Researcher: The target is a nitroreductase family protein, with this sequence: MEFRDVLQNRRSVREYQDTPIESQTVQSLIDAAILAPSAVNSQPWEFWVVLGRQRIDDLSDRAKTWLVEKVAHNPTAEAGQQRQFLATPKLSLLYHAPVLVLVAAKSFEKQASEDCCLTALSLMLSARDSGIGTCWIGLTRPWFNLAATKIELGIPETDNVVAPLVLGYPKEWPEAPGRNPAVIHWVP

The starting design is a 67-residue minibinder: MDVSKMTASEVLQEVEKRLKAGNKKEALKMLYDFLMVLVKGDDGGIFDIDDLEKILTLIQQLNAELQ

In silico complex, binder last:
Amino acid sequence: MEFRDVLQNRRSVREYQDTPIESQTVQSLIDAAILAPSAVNSQPWEFWVVLGRQRIDDLSDRAKTWLVEKVAHNPTAEAGQQRQFLATPKLSLLYHAPVLVLVAAKSFEKQASEDCCLTALSLMLSARDSGIGTCWIGLTRPWFNLAATKIELGIPETDNVVAPLVLGYPKEWPEAPGRNPAVIHWVP
Amino acid sequence: MDVSKMTASEVLQEVEKRLKAGNKKEALKMLYDFLMVLVKGDDGGIFDIDDLEKILTLIQQLNAELQ
Repeated sequence: MEFRDVLQNRRSVREYQDTPIESQTVQSLIDAAILAPSAVNSQPWEFWVVLGRQRIDDLSDRAKTWLVEKVAHNPTAEAGQQRQFLATPKLSLLYHAPVLVLVAAKSFEKQASEDCCLTALSLMLSARDSGIGTCWIGLTRPWFNLAATKIELGIPETDNVVAPLVLGYPKEWPEAPGRNPAVIHWVP
Repeated sequence: MDVSKMTASEVLQEVEKRLKAGNKKEALKMLYDFLMVLVKGDDGGIFDIDDLEKILTLIQQLNAELQ
């Protein structure tokens, strides 16, 4: 695929096939992702890879349970409706994806998290080039940064999970979202 | 107000305005509406962790205060 086509056709995919992604394919996407620039070439990123829908669905269910307890504690009528929606079995925060990649910075320094955003985008673009859909699941980031979650996954407490990315072969590619024209100020 | 087109930082700014005005119920509704936007998924879910944690904490606090 031409690079411009990759840029134009990358999508946040939320419906995935049952087809697994081989670990060697995930490795090749990460090999491309680390070509991203970083401050002083520090490369302050690490990747935690979870393979398998069953494992990912378990993480998703626990993240959702934590979210529901945090935000829908009050029994008001409106909060009760949102709690019921959040608790529905049909809602999956990780979209039943076959692969989860956590892009983590080696520290909580702002520059390291900015660098991790660059490698995360490079990963998503490389995935599109290979016909693989991705989605950045920002809503789960607080749960993945809990001490207990990090201990379970073997993530050092000093690491900052920046980008929870799910990957899978899409059931279909979503339609392109709109793009506003660039706002450009040509400085004389 | 249509929170579906707002960033987390923009939502927090509008929530702060309502809280300063004493409008806790409106602030809470805005936070829940934004959370539903995040849960239902639009293009991208890339948010600053500090802003997202503030949103979740504010929901929890306002729920406690309004009961």

How does it sit on the target?

Modeller: All structures and outcomes here are computed, and none has been checked by experiment. The binder uses two helices and the loop between them. On helix 2, Tyr32, Leu35, Met36 and Val39 cover a largely hydrophobic target surface that includes Val71, Phe85, Leu86 and Leu139. In the loop, Asp43 forms salt bridges with target Arg10 and Arg179. Helix 3 lays Leu52 against target Leu139 and Pro142, and Leu56 against target Trp66, Leu67, Lys70 and Val71.

Researcher: What does Asn63Tyr do?

Modeller: Predicted affinity falls. Asn63, on binder helix 3, hydrogen-bonds to the backbone of target Val71 and touches Asn74. The variant cannot be placed reliably, so its contacts are unknown, but a bulky ring plausibly cannot reproduce the short amide's bond. The starting design remains the incumbent, the best so far.

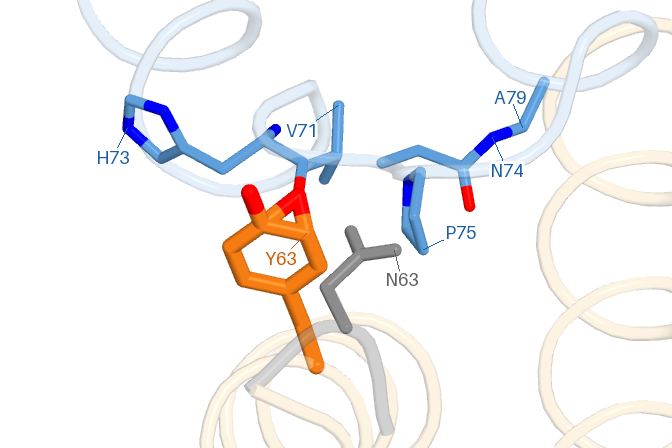
Asn63Tyr near target Val71, His73 and Asn74, with the old side chain gray, the new one orange and target residues blue. In every panel, a dashed line is a polar contact in that particular model; a bond that most other predictions lack is treated as absent in the text.

Researcher: And Ile49Asp/Asn63Asp?

Modeller: The pair is predicted to destabilize the complex severely, and is dropped. Binder Ile49, early in helix 3, originally rests against target Arg141 and Asn145. No dependable pose emerges for the variant. Aspartate lacks asparagine's hydrogen-bond donor, which could cost the link to target Val71, but either change may be responsible.

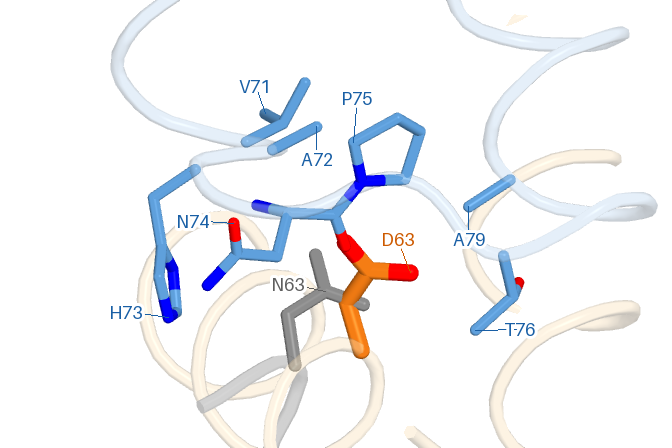
Asn63Asp beside target Val71, His73 and Asn74.

Researcher: What about Leu56Met/Gln60Gly?

Modeller: Predicted affinity falls, so the incumbent stays. Both binder residues lie on helix 3 and contact target Lys70, with Leu56 also reaching the hydrophobic residues around it. The variant's placement is uncertain. Methionine is more flexible than leucine, while glycine removes a side chain and tends to weaken helices, so both are possible causes.

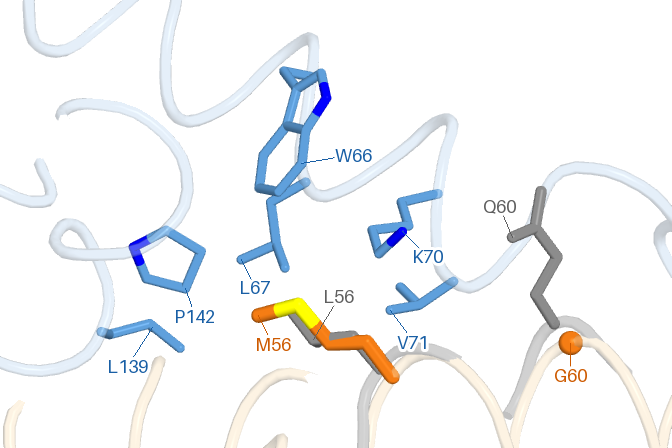
Leu56Met/Gln60Gly with target Trp66, Leu67, Lys70 and Val71.

Researcher: How does Tyr32Thr/Leu56Ile fare?

Modeller: It is predicted to destabilize the complex and is not kept. Binder Tyr32 hydrogen-bonds to the backbone of target Val71 and lies against Val71, Ala79 and Gln82. Threonine is probably too short to do all that, and isoleucine reshapes the contact at binder position 56. Without a trustworthy pose or separate variants, the blame cannot be divided.

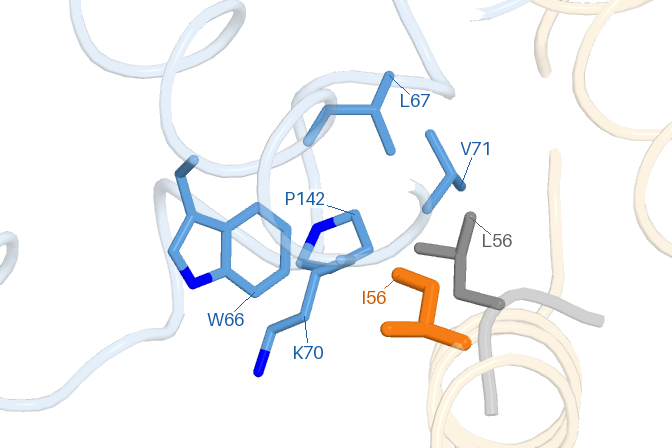
Leu56Ile facing target Trp66, Leu67, Lys70 and Val71.

Researcher: What happens with Ile49Gln/Gln67Ser?

Modeller: Predicted affinity rises, and this becomes the incumbent. Binder Gln49 gives up isoleucine's contact with target Asn145 but stays against Arg141 and adds a hydrogen bond to it. An amide seems a reasonable partner for that polar spot. At the binder's tail, Ser67 keeps the contact with target Asn74 and loses Pro75. The gain belongs to the pair.

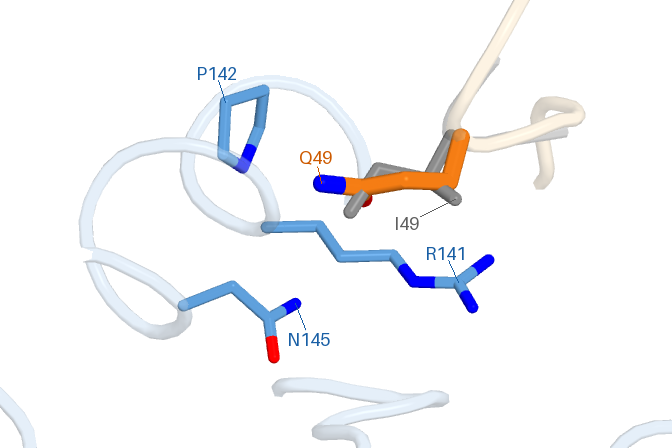
Ile49Gln beside target Arg141, Pro142 and Asn145.

Researcher: And Phe47Val on that background?

Modeller: It is predicted to stabilize the complex greatly and is carried forward. In the binder loop, Phe47 only grazes target Arg141, whereas Val47 settles against Gly138. Glycine leaves the target's backbone exposed, and a compact hydrophobic group probably nestles there more easily than a ring. Binder helix 2 meanwhile loses contacts with target Val71, Gln82 and Leu86, so the quality of the loop's fit may matter more than those.

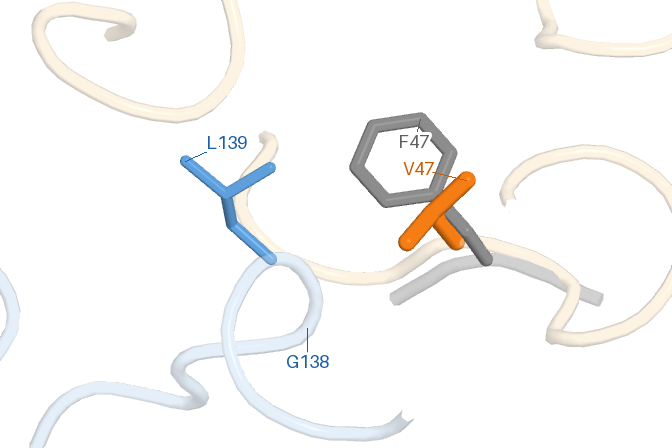
Phe47Val next to target Gly138 and Leu139.

Researcher: What does Met36Val do?

Modeller: Predicted affinity rises, giving a new incumbent. On binder helix 2, Met36 touches target Phe85 and Leu86, while Val36 touches Gln82 and Phe85. Binder Leu35 now reaches Leu86, and Val39 reaches Phe85, suggesting that the shorter side chain lets its neighbours close in. The binder loop also trades a backbone hydrogen bond from Asp42 to target Arg14 for one from Gly44 to target Ser12.

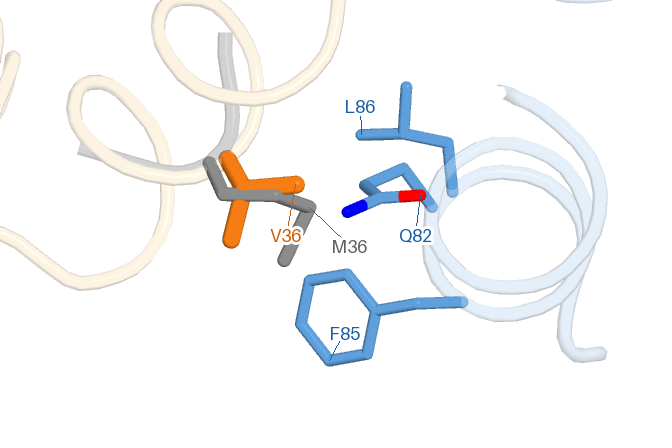
Met36Val with target Gln82, Phe85 and Leu86.

Researcher: How about Leu52Tyr?

Modeller: This change is predicted to destabilize the complex, so leucine stays. Binder Tyr52 keeps the contacts with target Leu139 and Pro142 and adds a hydrogen bond to the Leu139 backbone. Despite that and some gains elsewhere, binder Gly44, Gly45 and Gln60 lose hydrogen bonds to target Ser12, Trp136 and Lys70, respectively. The ring may nudge the binder out of position.

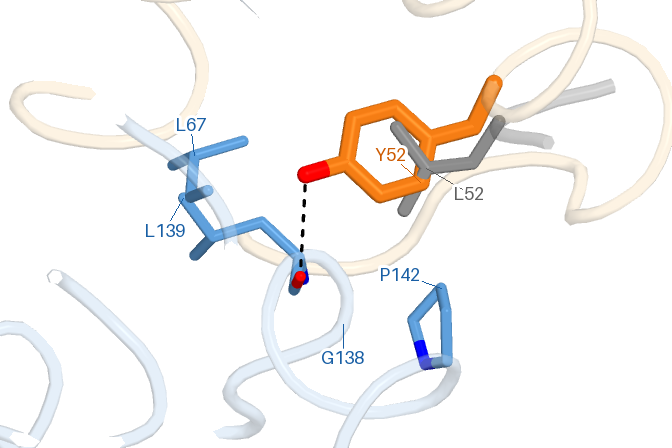
Leu52Tyr near target Gly138, Leu139 and Pro142.

Researcher: And Leu56Asn/Asn63Ser?

Modeller: Predicted affinity falls sharply, and the incumbent holds. Binder Asn56 touches target Lys70 and Val71 but loses Trp66 and Leu67, nonpolar partners better suited to leucine. Ser63 loses the hydrogen bond to the target Val71 backbone and makes only faint contact. Binder Glu53 and Gln60 lose interactions too, so helix 3 appears to loosen along its length, through either change or both.

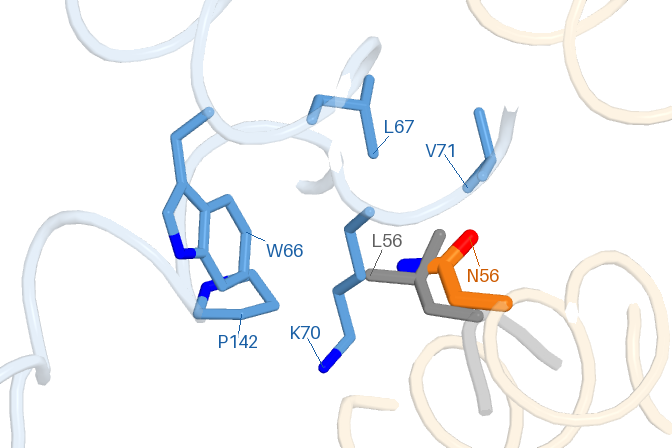
Leu56Asn by target Trp66, Leu67, Lys70 and Val71.

Researcher: What about Leu52Ile?

Modeller: Predicted affinity is essentially unchanged, and the incumbent keeps leucine. Binder Ile52 meets the same target residues, Leu139 and Pro142, and only a distant contact between binder Ser67 and target Asn74 disappears. The site seems to accept either branching pattern at this size.

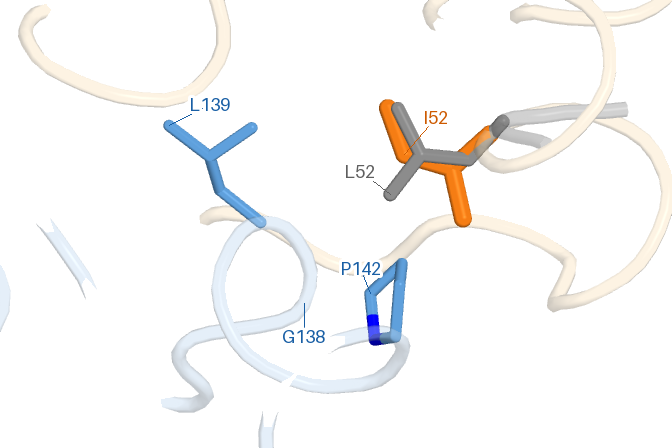
Leu52Ile against target Leu139 and Pro142.

Researcher: How does Val47Ser fare?

Modeller: It is predicted to destabilize the complex strongly, so valine stays. Binder Ser47 leaves target Gly138 and merely brushes Arg141, much as phenylalanine does. Backbone hydrogen bonds from binder Val39, Gly44 and Gly45 to target Arg14, Ser12 and Trp136 disappear, although Asp42 and Asp43 gain others. Smallness alone is apparently insufficient: valine's nonpolar bulk probably helps seat the loop.

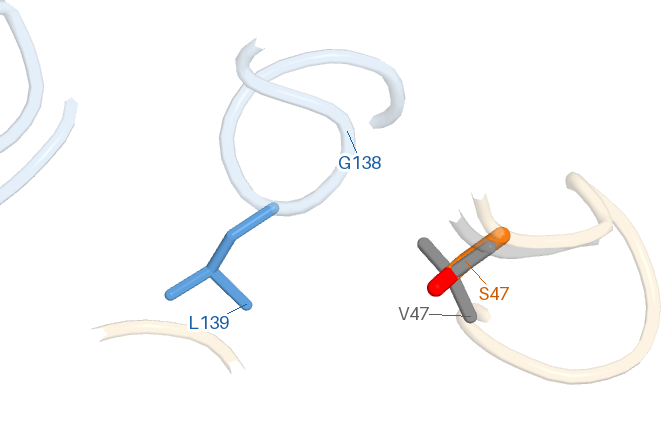
Val47Ser near target Gly138 and Leu139.

Researcher: And Asp33Lys?

Modeller: There is no appreciable shift in predicted affinity, and it is not adopted. Asp33, on binder helix 2, hydrogen-bonds to target Gln82, which lysine hardly reaches. A salt bridge appears between binder Lys25 and target Glu78. Either it compensates or the lost bond contributes little.

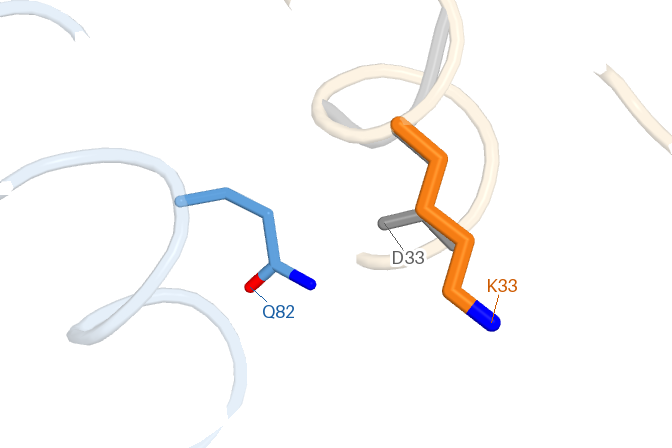
Asp33Lys beside target Gln82.

Researcher: What happens with Lys25Glu/Gln49Asn?

Modeller: Together they are predicted to stabilize the complex, and both enter the incumbent. The local contacts do not explain it. On binder helix 2, Glu25 gives up lysine's contact with target Glu78, and binder Asn49 still touches target Arg141 but loses the hydrogen bonds to Arg141 and Asn145. Binder Leu66 also leaves target Thr76. However, the backbones of binder Leu38 and Gly44 gain bonds to target Arg14, and that of Asp43 to Ser12. Better seating of the loop may account for the gain, though neither change can be credited alone.

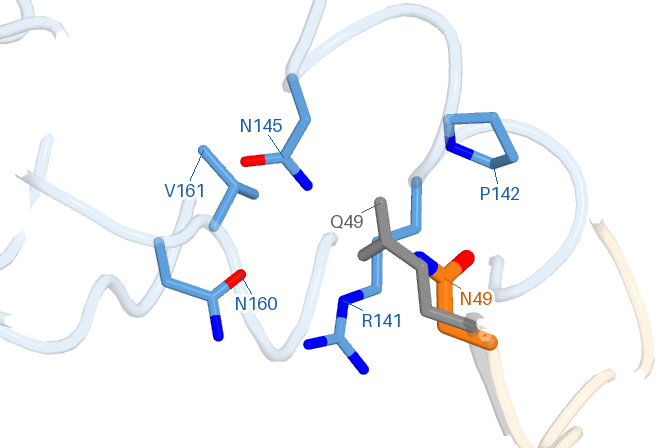
Gln49Asn with target Arg141, Pro142 and Asn145.

Researcher: What does Asn23Lys do?

Modeller: Predicted affinity stays about level, and asparagine is retained. The position lies in a binder loop where neither residue contacts the target consistently. The bond from binder Gly44 to target Arg14 drops out, with no evident cost.

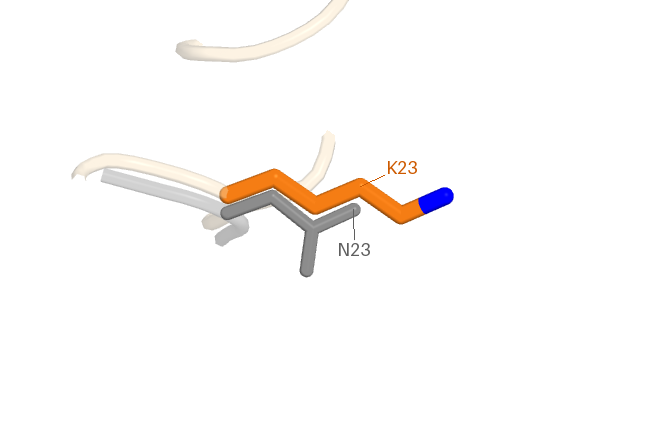
Asn23Lys, with no target residue near enough to be drawn.

Researcher: And Leu28Asp/Leu56Phe?

Modeller: Predicted affinity falls, leaving the incumbent in place. On binder helix 2, both leucine and aspartate at position 28 only skim the target near Ala79. Binder Phe56 keeps leucine's partners and adds target Val71, Leu139 and Pro142, yet binder Leu38 and Gly44 lose their backbone bonds to target Arg14. The ring may crowd the interface, or the new charge may disturb helix 2.

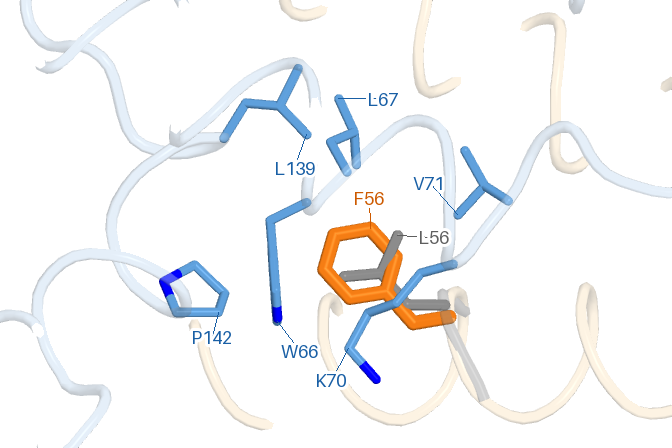
Leu56Phe among target Trp66, Leu67, Val71, Leu139 and Pro142.

Researcher: How about Leu52Trp?

Modeller: It is predicted to destabilize the complex substantially and is set aside. Binder Trp52 still touches target Leu139 and Pro142, but the loop's contacts rearrange. Binder Asp42 takes over contacts with target Ser12 and Pro177 from Gly44 and Asp43, and Leu38 loses its bond to target Arg14. With isoleucine tolerated, tyrosine unfavorable and tryptophan more so, limited room is the likely explanation.

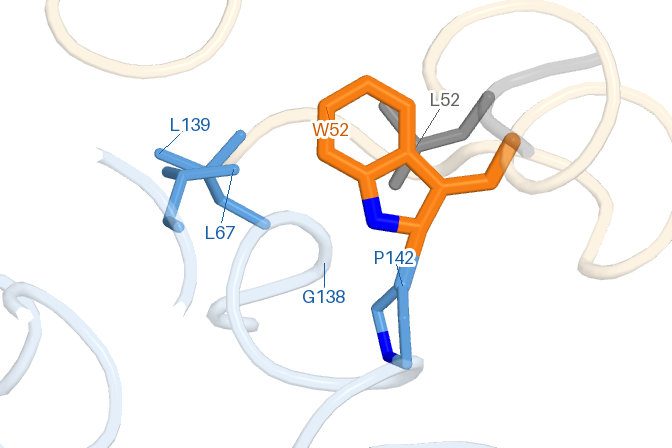
Leu52Trp near target Leu67, Leu139 and Pro142.

Researcher: Which design is best overall?

Modeller: The one carrying Lys25Glu/Met36Val/Phe47Val/Ile49Asn/Gln67Ser. Its predicted affinity is far above the starting design's, and its interface is modelled with confidence. Its sequence is: MDVSKMTASEVLQEVEKRLKAGNKEEALKMLYDFLVVLVKGDDGGIVDNDDLEKILTLIQQLNAELS

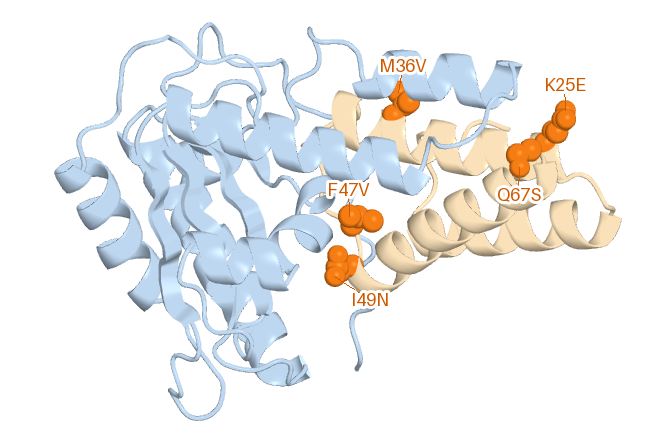
The whole final complex, with the target pale blue, the binder pale orange and side chains that differ from the start as orange spheres.

Researcher: So what does this target want from a binder?

Modeller: The predictions favor a closely seated loop between two snugly fitting helices. In the binder loop, Asp43 pairs with target Arg10 and Arg179, while Gly44 and Gly45 offer backbone hydrogen bonds to target Ser12, Arg14, Trp136 and Gly138. Position 47 does best with a compact hydrophobic residue, valine, against target Gly138.

On binder helix 2, the favored design keeps Tyr32 bonded to the target Val71 backbone and uses valine rather than methionine at 36, beside target Phe85. On helix 3, position 52 suits leucine or isoleucine, and Asn63 supplies another bond to that Val71 backbone. Leu56 against target Trp66 and Leu67 is the safest choice, and an amide at 49 is compatible with target Arg141, though both positions are only ever changed in pairs.

The predictions argue against aromatic rings at binder positions 47, 52 and 63, and against serine at 47. An added contact or hydrogen bond is a poor guide to predicted affinity when it comes with a disturbed loop.